# Side-chain swaps in a minibinder against a CdiI immunity protein

The target was a CdiI immunity protein domain-containing protein from Enterobacterales.

Target sequence: MNKELELDNLIMNYFGRDCGLIDGSDEIRPKIDVYLRQSGKGMQARLLENIRVFLSQGSQLDHAFRTRYGEYFLTELWGTTPEDFLRQVQNAVIR

Starting 65-residue minibinder: SLSPEQKDAIRAIVNAQLHILNQEDREVISRRKSGEISAAEAERLRDAISGKRFPLLYILLALDQ

Predicted starting complex, target first:
């Protein structure tokens, strides 16, 4: 999956190497909230679609997530899993 | 003064540029993993990408004010 994703922006800008510039929080929920304040409805709709596709992969979800984002974001270091993280984002967007 | 709609338009432009930089960063990582470039070369390129990302992130922060 080499397609540009809105999920890339969330993870690479808010959880990646430069994330301290935007938000210094060590917690997942506050970082998602900053993203939501800084994104529009179109971006958020694309994000939900990206999440749905990832979650549809079943047993391949962890591998696909780690392959694309492992250089930027290791969910185990944040006390979560790829599935739990994606569902947290999904729930925050819907709120 | 900027309206919420004007702020959203600027965010869209900035985020489109961030997407381009993020794609470039993924490409640098791919080239490092394939052996095309060294780890040191990859880090230099990623630092240059970060330098371009910083002013874009500052714009997002300023709009959040």
């Amino acid at each position: 999956m080499n397609k540009e994703l809105e999920l890339d922006n969330l993870i690479m800008n808010y959880f990646g190497r430069d994330c301290g510039l935007i938000d210094g929080s060590d917690e997942i929920r506050p970082k998602i909230d900053v993203y939501l304040r800084q994104s529009g409805k179109g971006m958020q709709a694309r994000l939900l679609e990206n999440i749905r596709v990832f979650l549809s992969q079943g047993s391949q979800l962890d591998h696909a997530f780690r392959t694309r984002y492992g250089e930027y974001f290791l969910t185990e270091l944040w006390g979560t899993t790829p599935e739990d993280f994606l569902r947290q984002v999904q729930n925050a967007v819907i709120r | 003064s900027l309206s919420p709609e004007q702020k959203d338009a600027i965010r869209a432009i900035v985020n489109a540029q961030l997407h381009i930089l993020n794609q470039e960063d993924r490409e640098v990582i791919s080239r490092r993993k394939s052996g095309e470039i060294s780890a040191a070369e990859a880090e230099r390129l990623r630092d240059a990408i970060s330098g371009k990302r910083f002013p874009l992130l500052y714009i997002l922060l300023a709009l959040d004010q």

The site combined charged target residues (Asp8, Arg17, Asp18, Arg37, Glu71), amides (Asn9, Asn13, Gln38) and hydrophobic surface (Met12, Leu21, Ile22, Tyr72). The binder's first helix ran past target Asn9, Met12 and Tyr72, while its second faced target Arg17, Asp18 and Leu21. All structures and binding outcomes here were computed, and none came from measurement.

## Phenylalanine 54 to arginine

Binder Phe54, on the second helix, rested against target Leu21. With arginine there, the candidate came out far ahead of the start in the prediction. Arg54 kept that contact and added a salt bridge to target Asp18, probably suiting a spot where hydrocarbon and negative charge lay side by side. The swap was carried forward.

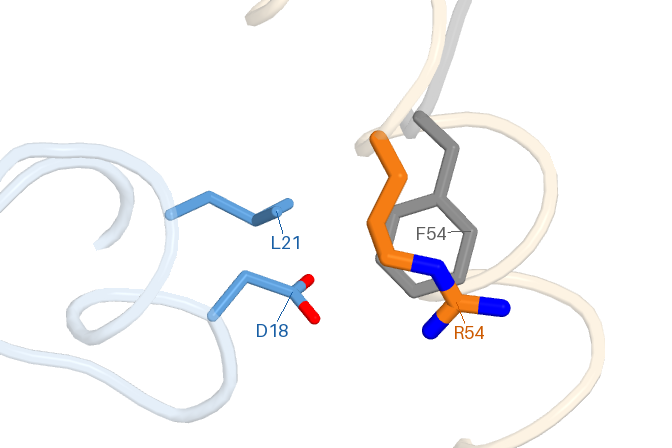
Phenylalanine 54 (gray) to arginine (orange), with target Asp18 and Leu21 in blue. Each close-up shows one of several predicted models, with close polar atoms joined by dashes; some don't hold up in repeat predictions, and the text doesn't count them.

## Glutamate 43 to tryptophan

On the second helix, binder Glu43 formed a salt bridge with target Arg17. Tryptophan came out behind the best design so far in the prediction. It hardly reached Arg17, and binder Asp47 lost its own bridge to that residue, suggesting that lost charge pairing was the cost.

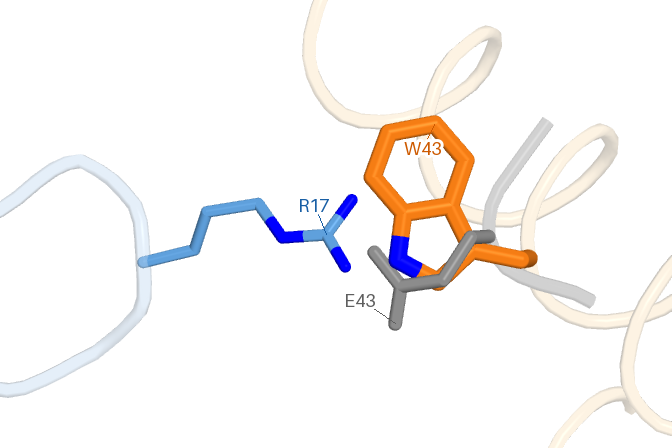
Glutamate 43 to tryptophan, beside target Arg17.

## Leucine 18 to phenylalanine

Binder Leu18, on the first helix, lay against target Asn13. The prediction put phenylalanine far behind. The ring still touched Asn13, but binder Asn22 lost its hydrogen bond there and binder Arg26 left target Met12. The added bulk may have disturbed its neighbours.

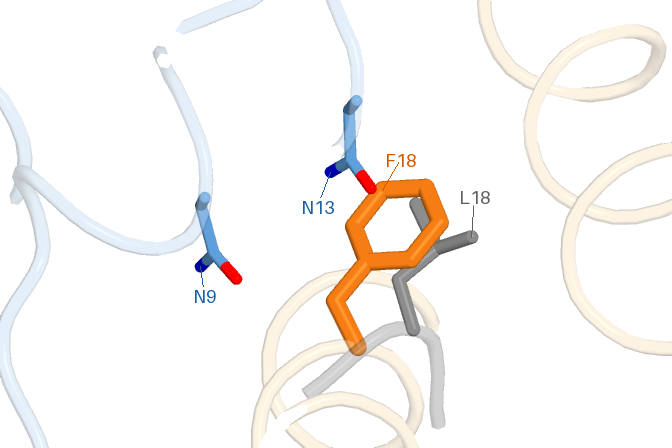
Leucine 18 to phenylalanine, near target Asn9 and Asn13.

## Leucine 18 to histidine and glutamate 43 to aspartate

Binder Leu18 touched target Asn13, and binder Glu43 paired with target Arg17. Swapping both left the candidate far behind in the prediction. His18 hydrogen-bonded to target Asn13, which binder Asn22 no longer did, while the shorter Asp43 lost the salt bridge. Either swap could have been responsible.

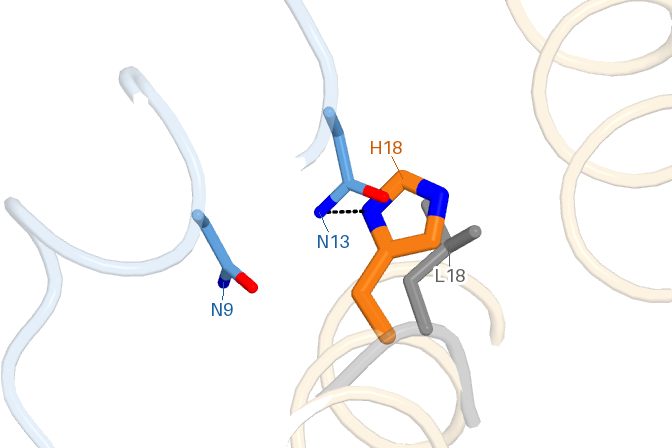
Leucine 18 to histidine, near target Asn9 and Asn13.

## Asparagine 22 to methionine

From the first helix, binder Asn22 touched target Met12 and hydrogen-bonded to target Asn13. Methionine came out about level in the prediction and was not kept. It spread across target Asp8, Asn9, Met12 and Asn13, so wider packing may have offset the missing bond.

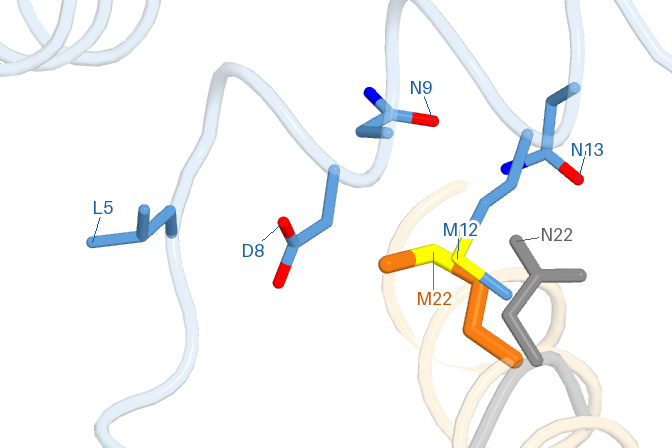
Asparagine 22 to methionine, among target Asp8, Asn9, Met12 and Asn13.

## Arginine 54 to tyrosine

Binder Arg54 lay along target Asp18 and Leu21, pairing with the aspartate's charge. In the prediction, tyrosine fell far behind. It touched both residues but made no salt bridge, which, as with phenylalanine, pointed to the value of positive charge here.

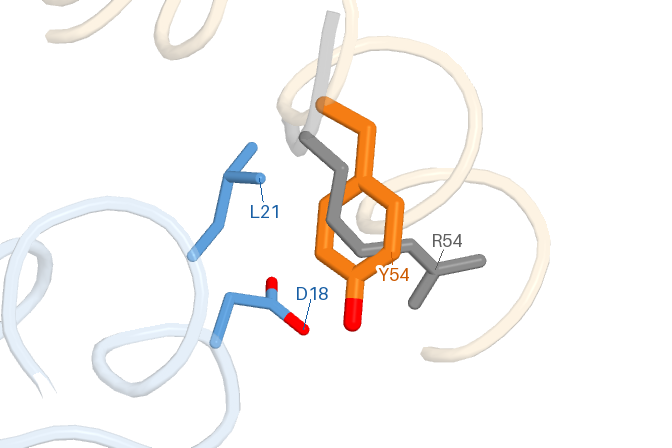
Arginine 54 to tyrosine, beside target Asp18 and Leu21.

## Histidine 19 to asparagine and aspartate 25 to glutamate

On the binder's first helix, His19 touched target Glu4 and Asp25 hydrogen-bonded to target Tyr72. This candidate came out ahead in the prediction, and both swaps were kept. Asn19 hydrogen-bonded to target Asn9, and the longer Glu25 lay against target Met12 and Tyr72. Binder Arg46 also gained a hydrogen bond to the backbone of target Glu71. Neither swap could be credited alone.

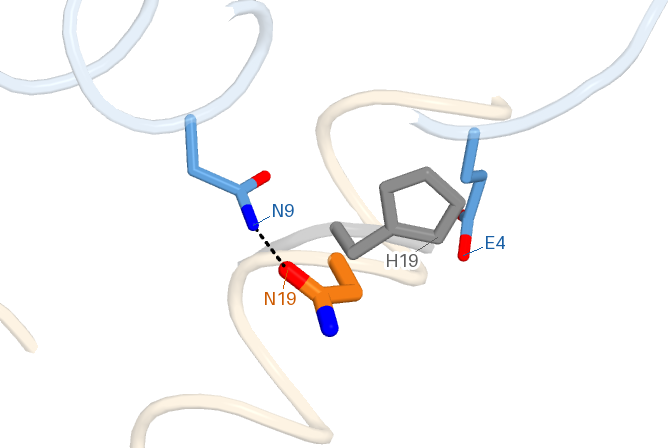
Histidine 19 to asparagine, near target Glu4 and Asn9.

## Arginine 46 to lysine

Besides bonding to that backbone, binder Arg46 on the second helix touched the like-charged target Arg17. Lysine came out behind in the prediction. It stayed near Arg17 but lost the hydrogen bond, probably keeping the repulsion without the compensation.

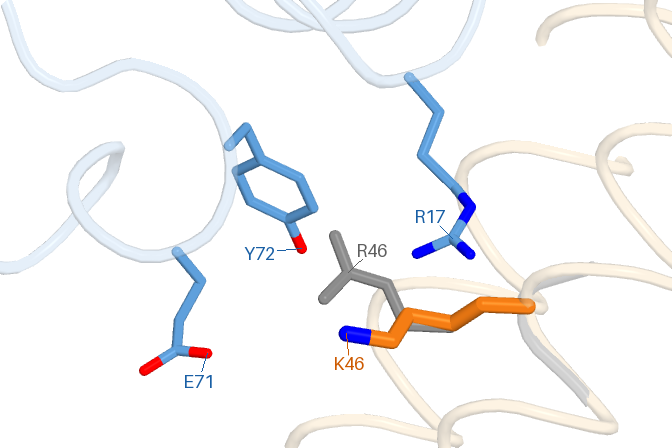
Arginine 46 to lysine, among target Arg17, Glu71 and Tyr72.

## Aspartate 47 to serine

Binder Asp47 made another salt bridge to target Arg17. Serine left the prediction essentially unchanged and was not adopted. It scarcely reached the arginine, so this bridge seemed dispensable while binder Glu43 remained.

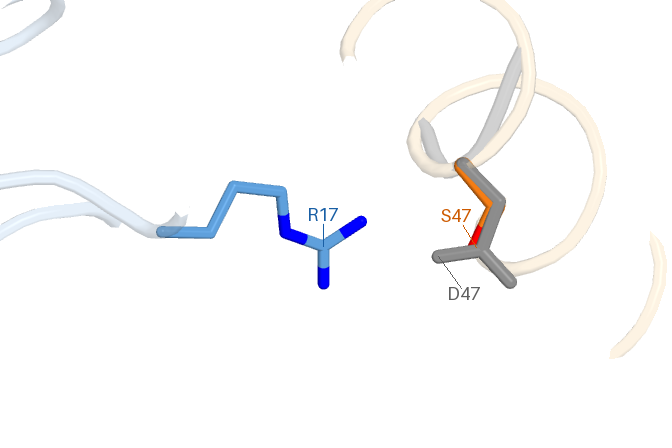
Aspartate 47 to serine, beside target Arg17.

## Leucine 18 to glutamine

Binder Leu18 still sat against target Asn13. Glutamine came out behind the best design so far in the prediction. It only grazed target Asn9 and Asn13, and binder Arg53 lost its salt bridge to target Asp18. Leucine's compact, nonpolar shape may have helped seat the surrounding residues.

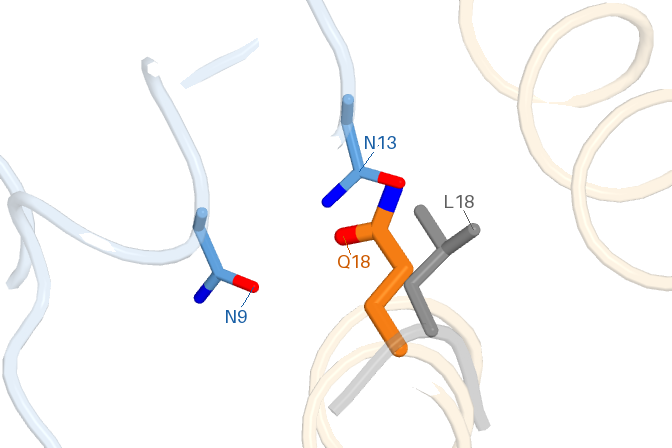
Leucine 18 to glutamine, near target Asn9 and Asn13.

## Arginine 11 to leucine and glutamine 23 to threonine

On the first helix, binder Arg11 brushed target Arg37 and Gln38, while binder Gln23 touched target Glu4. The pair of swaps finished about even in the prediction and was set aside. Both new side chains made little contact, suggesting that the old ones contributed little in this design.

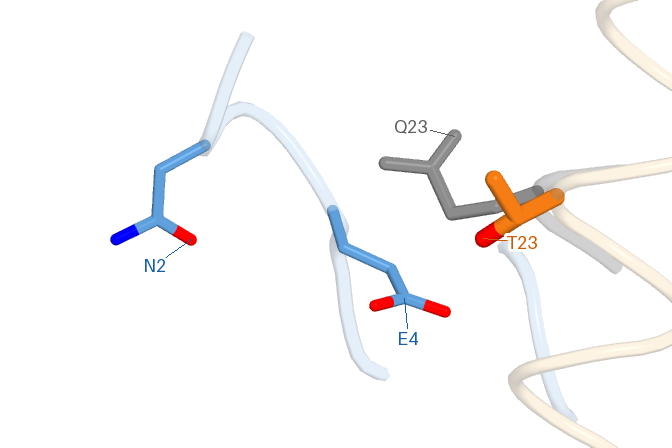
Glutamine 23 to threonine, near target Asn2 and Glu4.

## Arginine 11 to threonine

Binder Arg11, at the fringe of target Arg37 and Gln38, was next swapped alone. The prediction placed threonine neither ahead nor behind, and arginine stayed. Thr11 only skimmed target Gln38, apparently trading one marginal contact for another.

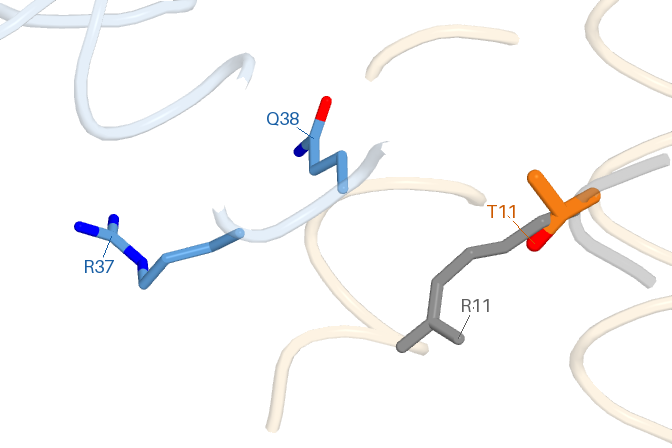
Arginine 11 to threonine, near target Arg37 and Gln38.

## Asparagine 22 to tryptophan and leucine 61 to asparagine

Binder Asn22 hydrogen-bonded to target Asn9 and Asn13 and touched Met12, while binder Leu61, on the second helix, met target Leu21. Together the swaps came out far behind in the prediction. Trp22 covered target Glu4, Asp8, Asn9 and Met12, and binder Asn19 lost its bond to Asn9. Asn61 hydrogen-bonded to target Gln38 and the Leu21 backbone. Crowding at 22 and lost hydrophobic contact at 61 were both plausible causes.

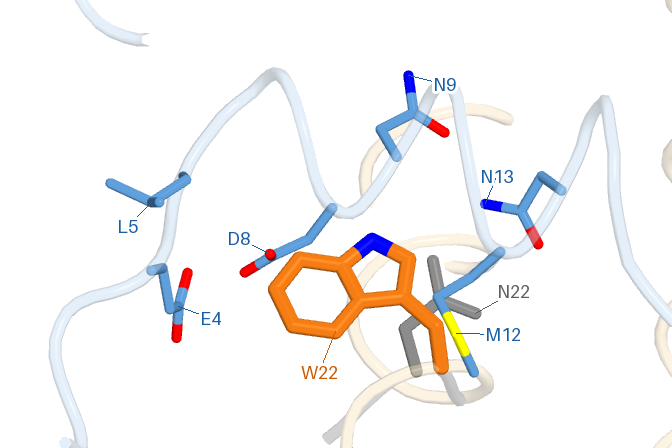
Asparagine 22 to tryptophan, among target Glu4, Asp8, Asn9 and Met12.

## Asparagine 22 to valine

Binder Asn22 again started with bonds to target Asn9 and Asn13 and a contact with Met12. Valine came out ahead in the prediction and joined the best design so far. It gave up both bonds and nestled against target Asp8 and Met12, while binder Arg11 and Asn15 gained hydrogen bonds to target Gln38. A small nonpolar side chain probably fitted more easily here than a long or bulky one.

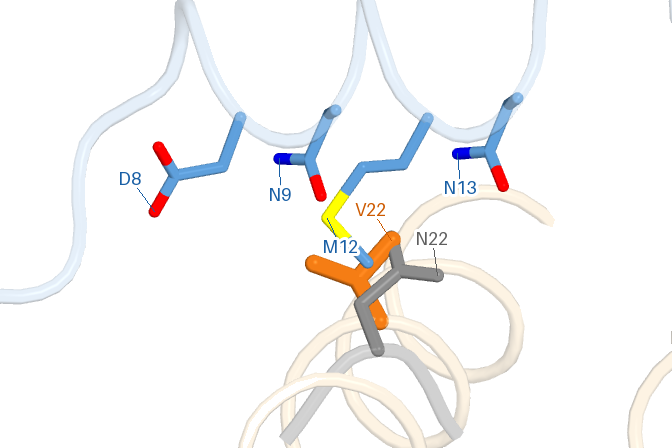
Asparagine 22 to valine, among target Asp8, Asn9, Met12 and Asn13.

## Glutamate 25 to tyrosine

Binder Glu25 rested on target Met12 and Tyr72. With tyrosine, the candidate dropped far behind in the prediction. The ring touched the same residues, but binder Leu18 parted from target Asn13 and binder Arg26 from target Met12, perhaps because the ring needed more room.

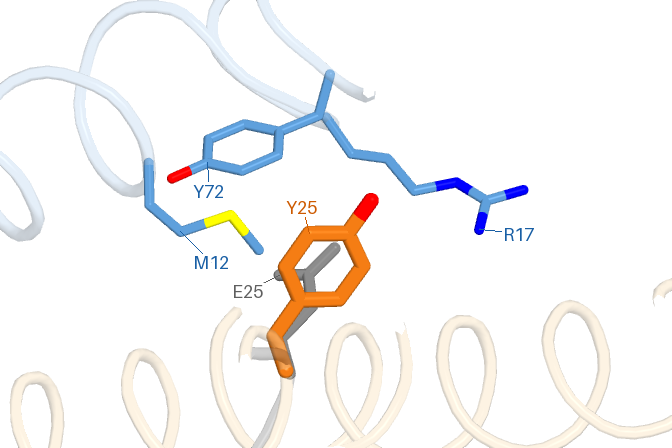
Glutamate 25 to tyrosine, among target Met12, Arg17 and Tyr72.

## Arginine 11 to alanine and glutamine 23 to glutamate

Binder Arg11 now hydrogen-bonded to target Gln38, and binder Gln23 touched target Glu4. The prediction put this candidate far behind. Ala11 could not make the bond, and Glu23 brought negative charge close to target Glu4. Both may have hurt, but their effects were not separated.

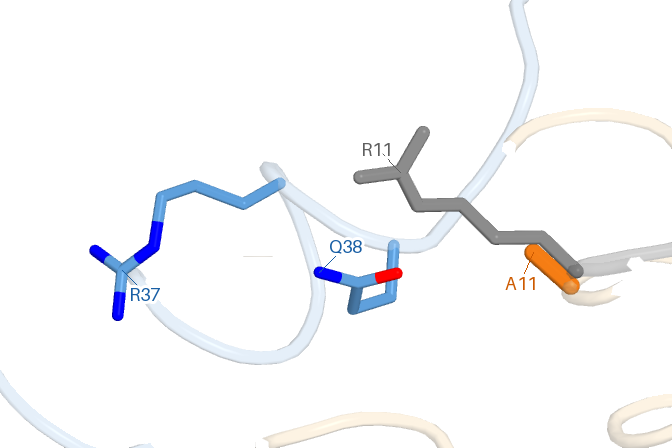
Arginine 11 to alanine, near target Arg37 and Gln38.

## Arginine 26 to methionine

Binder Arg26, on the first helix, touched target Asn2 and Met12 and formed a salt bridge with target Asp8, close to the target's positive Arg68. Methionine roughly tied in the prediction and was not retained. It lay against target Asp8, Arg68 and Tyr72, and losing an attraction and a repulsion together may have evened out.

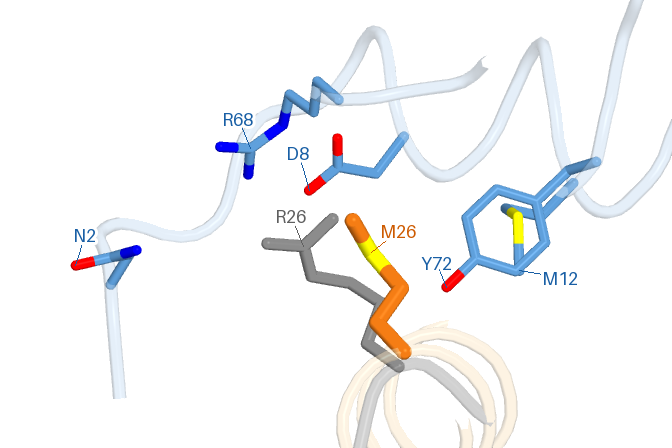
Arginine 26 to methionine, among target Asp8, Met12, Arg68 and Tyr72.

## Arginine 53 to histidine and aspartate 64 to tyrosine

On the second helix, binder Arg53 paired with target Asp18 and bonded to the target's Met12 backbone. Binder Asp64 paired with target Arg37 and bonded to target Gln38. The double swap came out far behind in the prediction. His53 hydrogen-bonded to target Asn13 and Asp18, and Tyr64 leaned on target Val34 and Arg37. The lost salt bridges were a likely cause, though each swap's share was unknown.

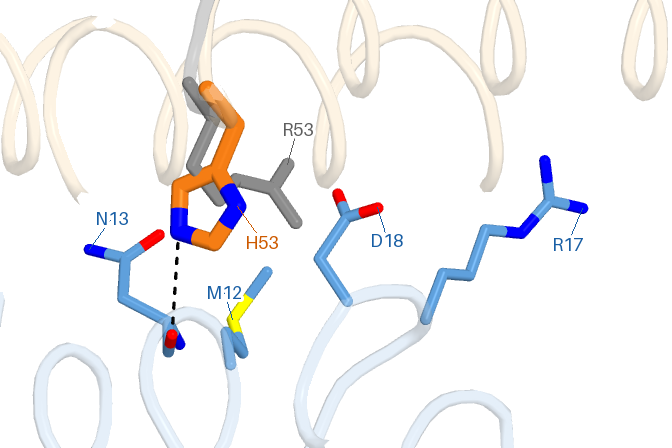
Arginine 53 to histidine, among target Met12, Asn13, Arg17 and Asp18.

## The resulting design

The best design overall combined phenylalanine 54 to arginine, histidine 19 to asparagine, aspartate 25 to glutamate and asparagine 22 to valine. It came out far ahead of the start in the prediction, with a confidently modelled interface.

Final sequence: SLSPEQKDAIRAIVNAQLNILVQEEREVISRRKSGEISAAEAERLRDAISGKRRPLLYILLALDQ

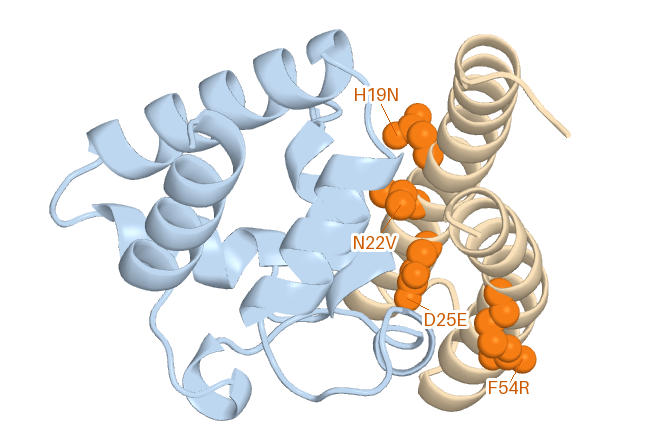
The final complex, with the target pale blue, the binder pale orange and the changed side chains as orange spheres.

## What this target wants from a binder

On the binder's second helix, the predictions favored complementary charge, most clearly Arg54 beside target Asp18 and Leu21, and also Glu43 facing target Arg17. They preferred arginine to lysine at binder position 46. Binder Arg53 and Asp64, opposite target Asp18 and Arg37, were supported only as a pair.

On the first helix, they favored compact nonpolar side chains, with Leu18 against target Asn13 and Val22 against target Met12. Binder Asn19 and Glu25, reaching target Asn9 and Tyr72 respectively, were favored together. Binder positions 11, 26 and 47 each tolerated a single swap.

The predictions argued against aromatic rings at binder positions 18, 25, 43 and 54, against glutamine at 18 and, less certainly, against an acid next to target Glu4.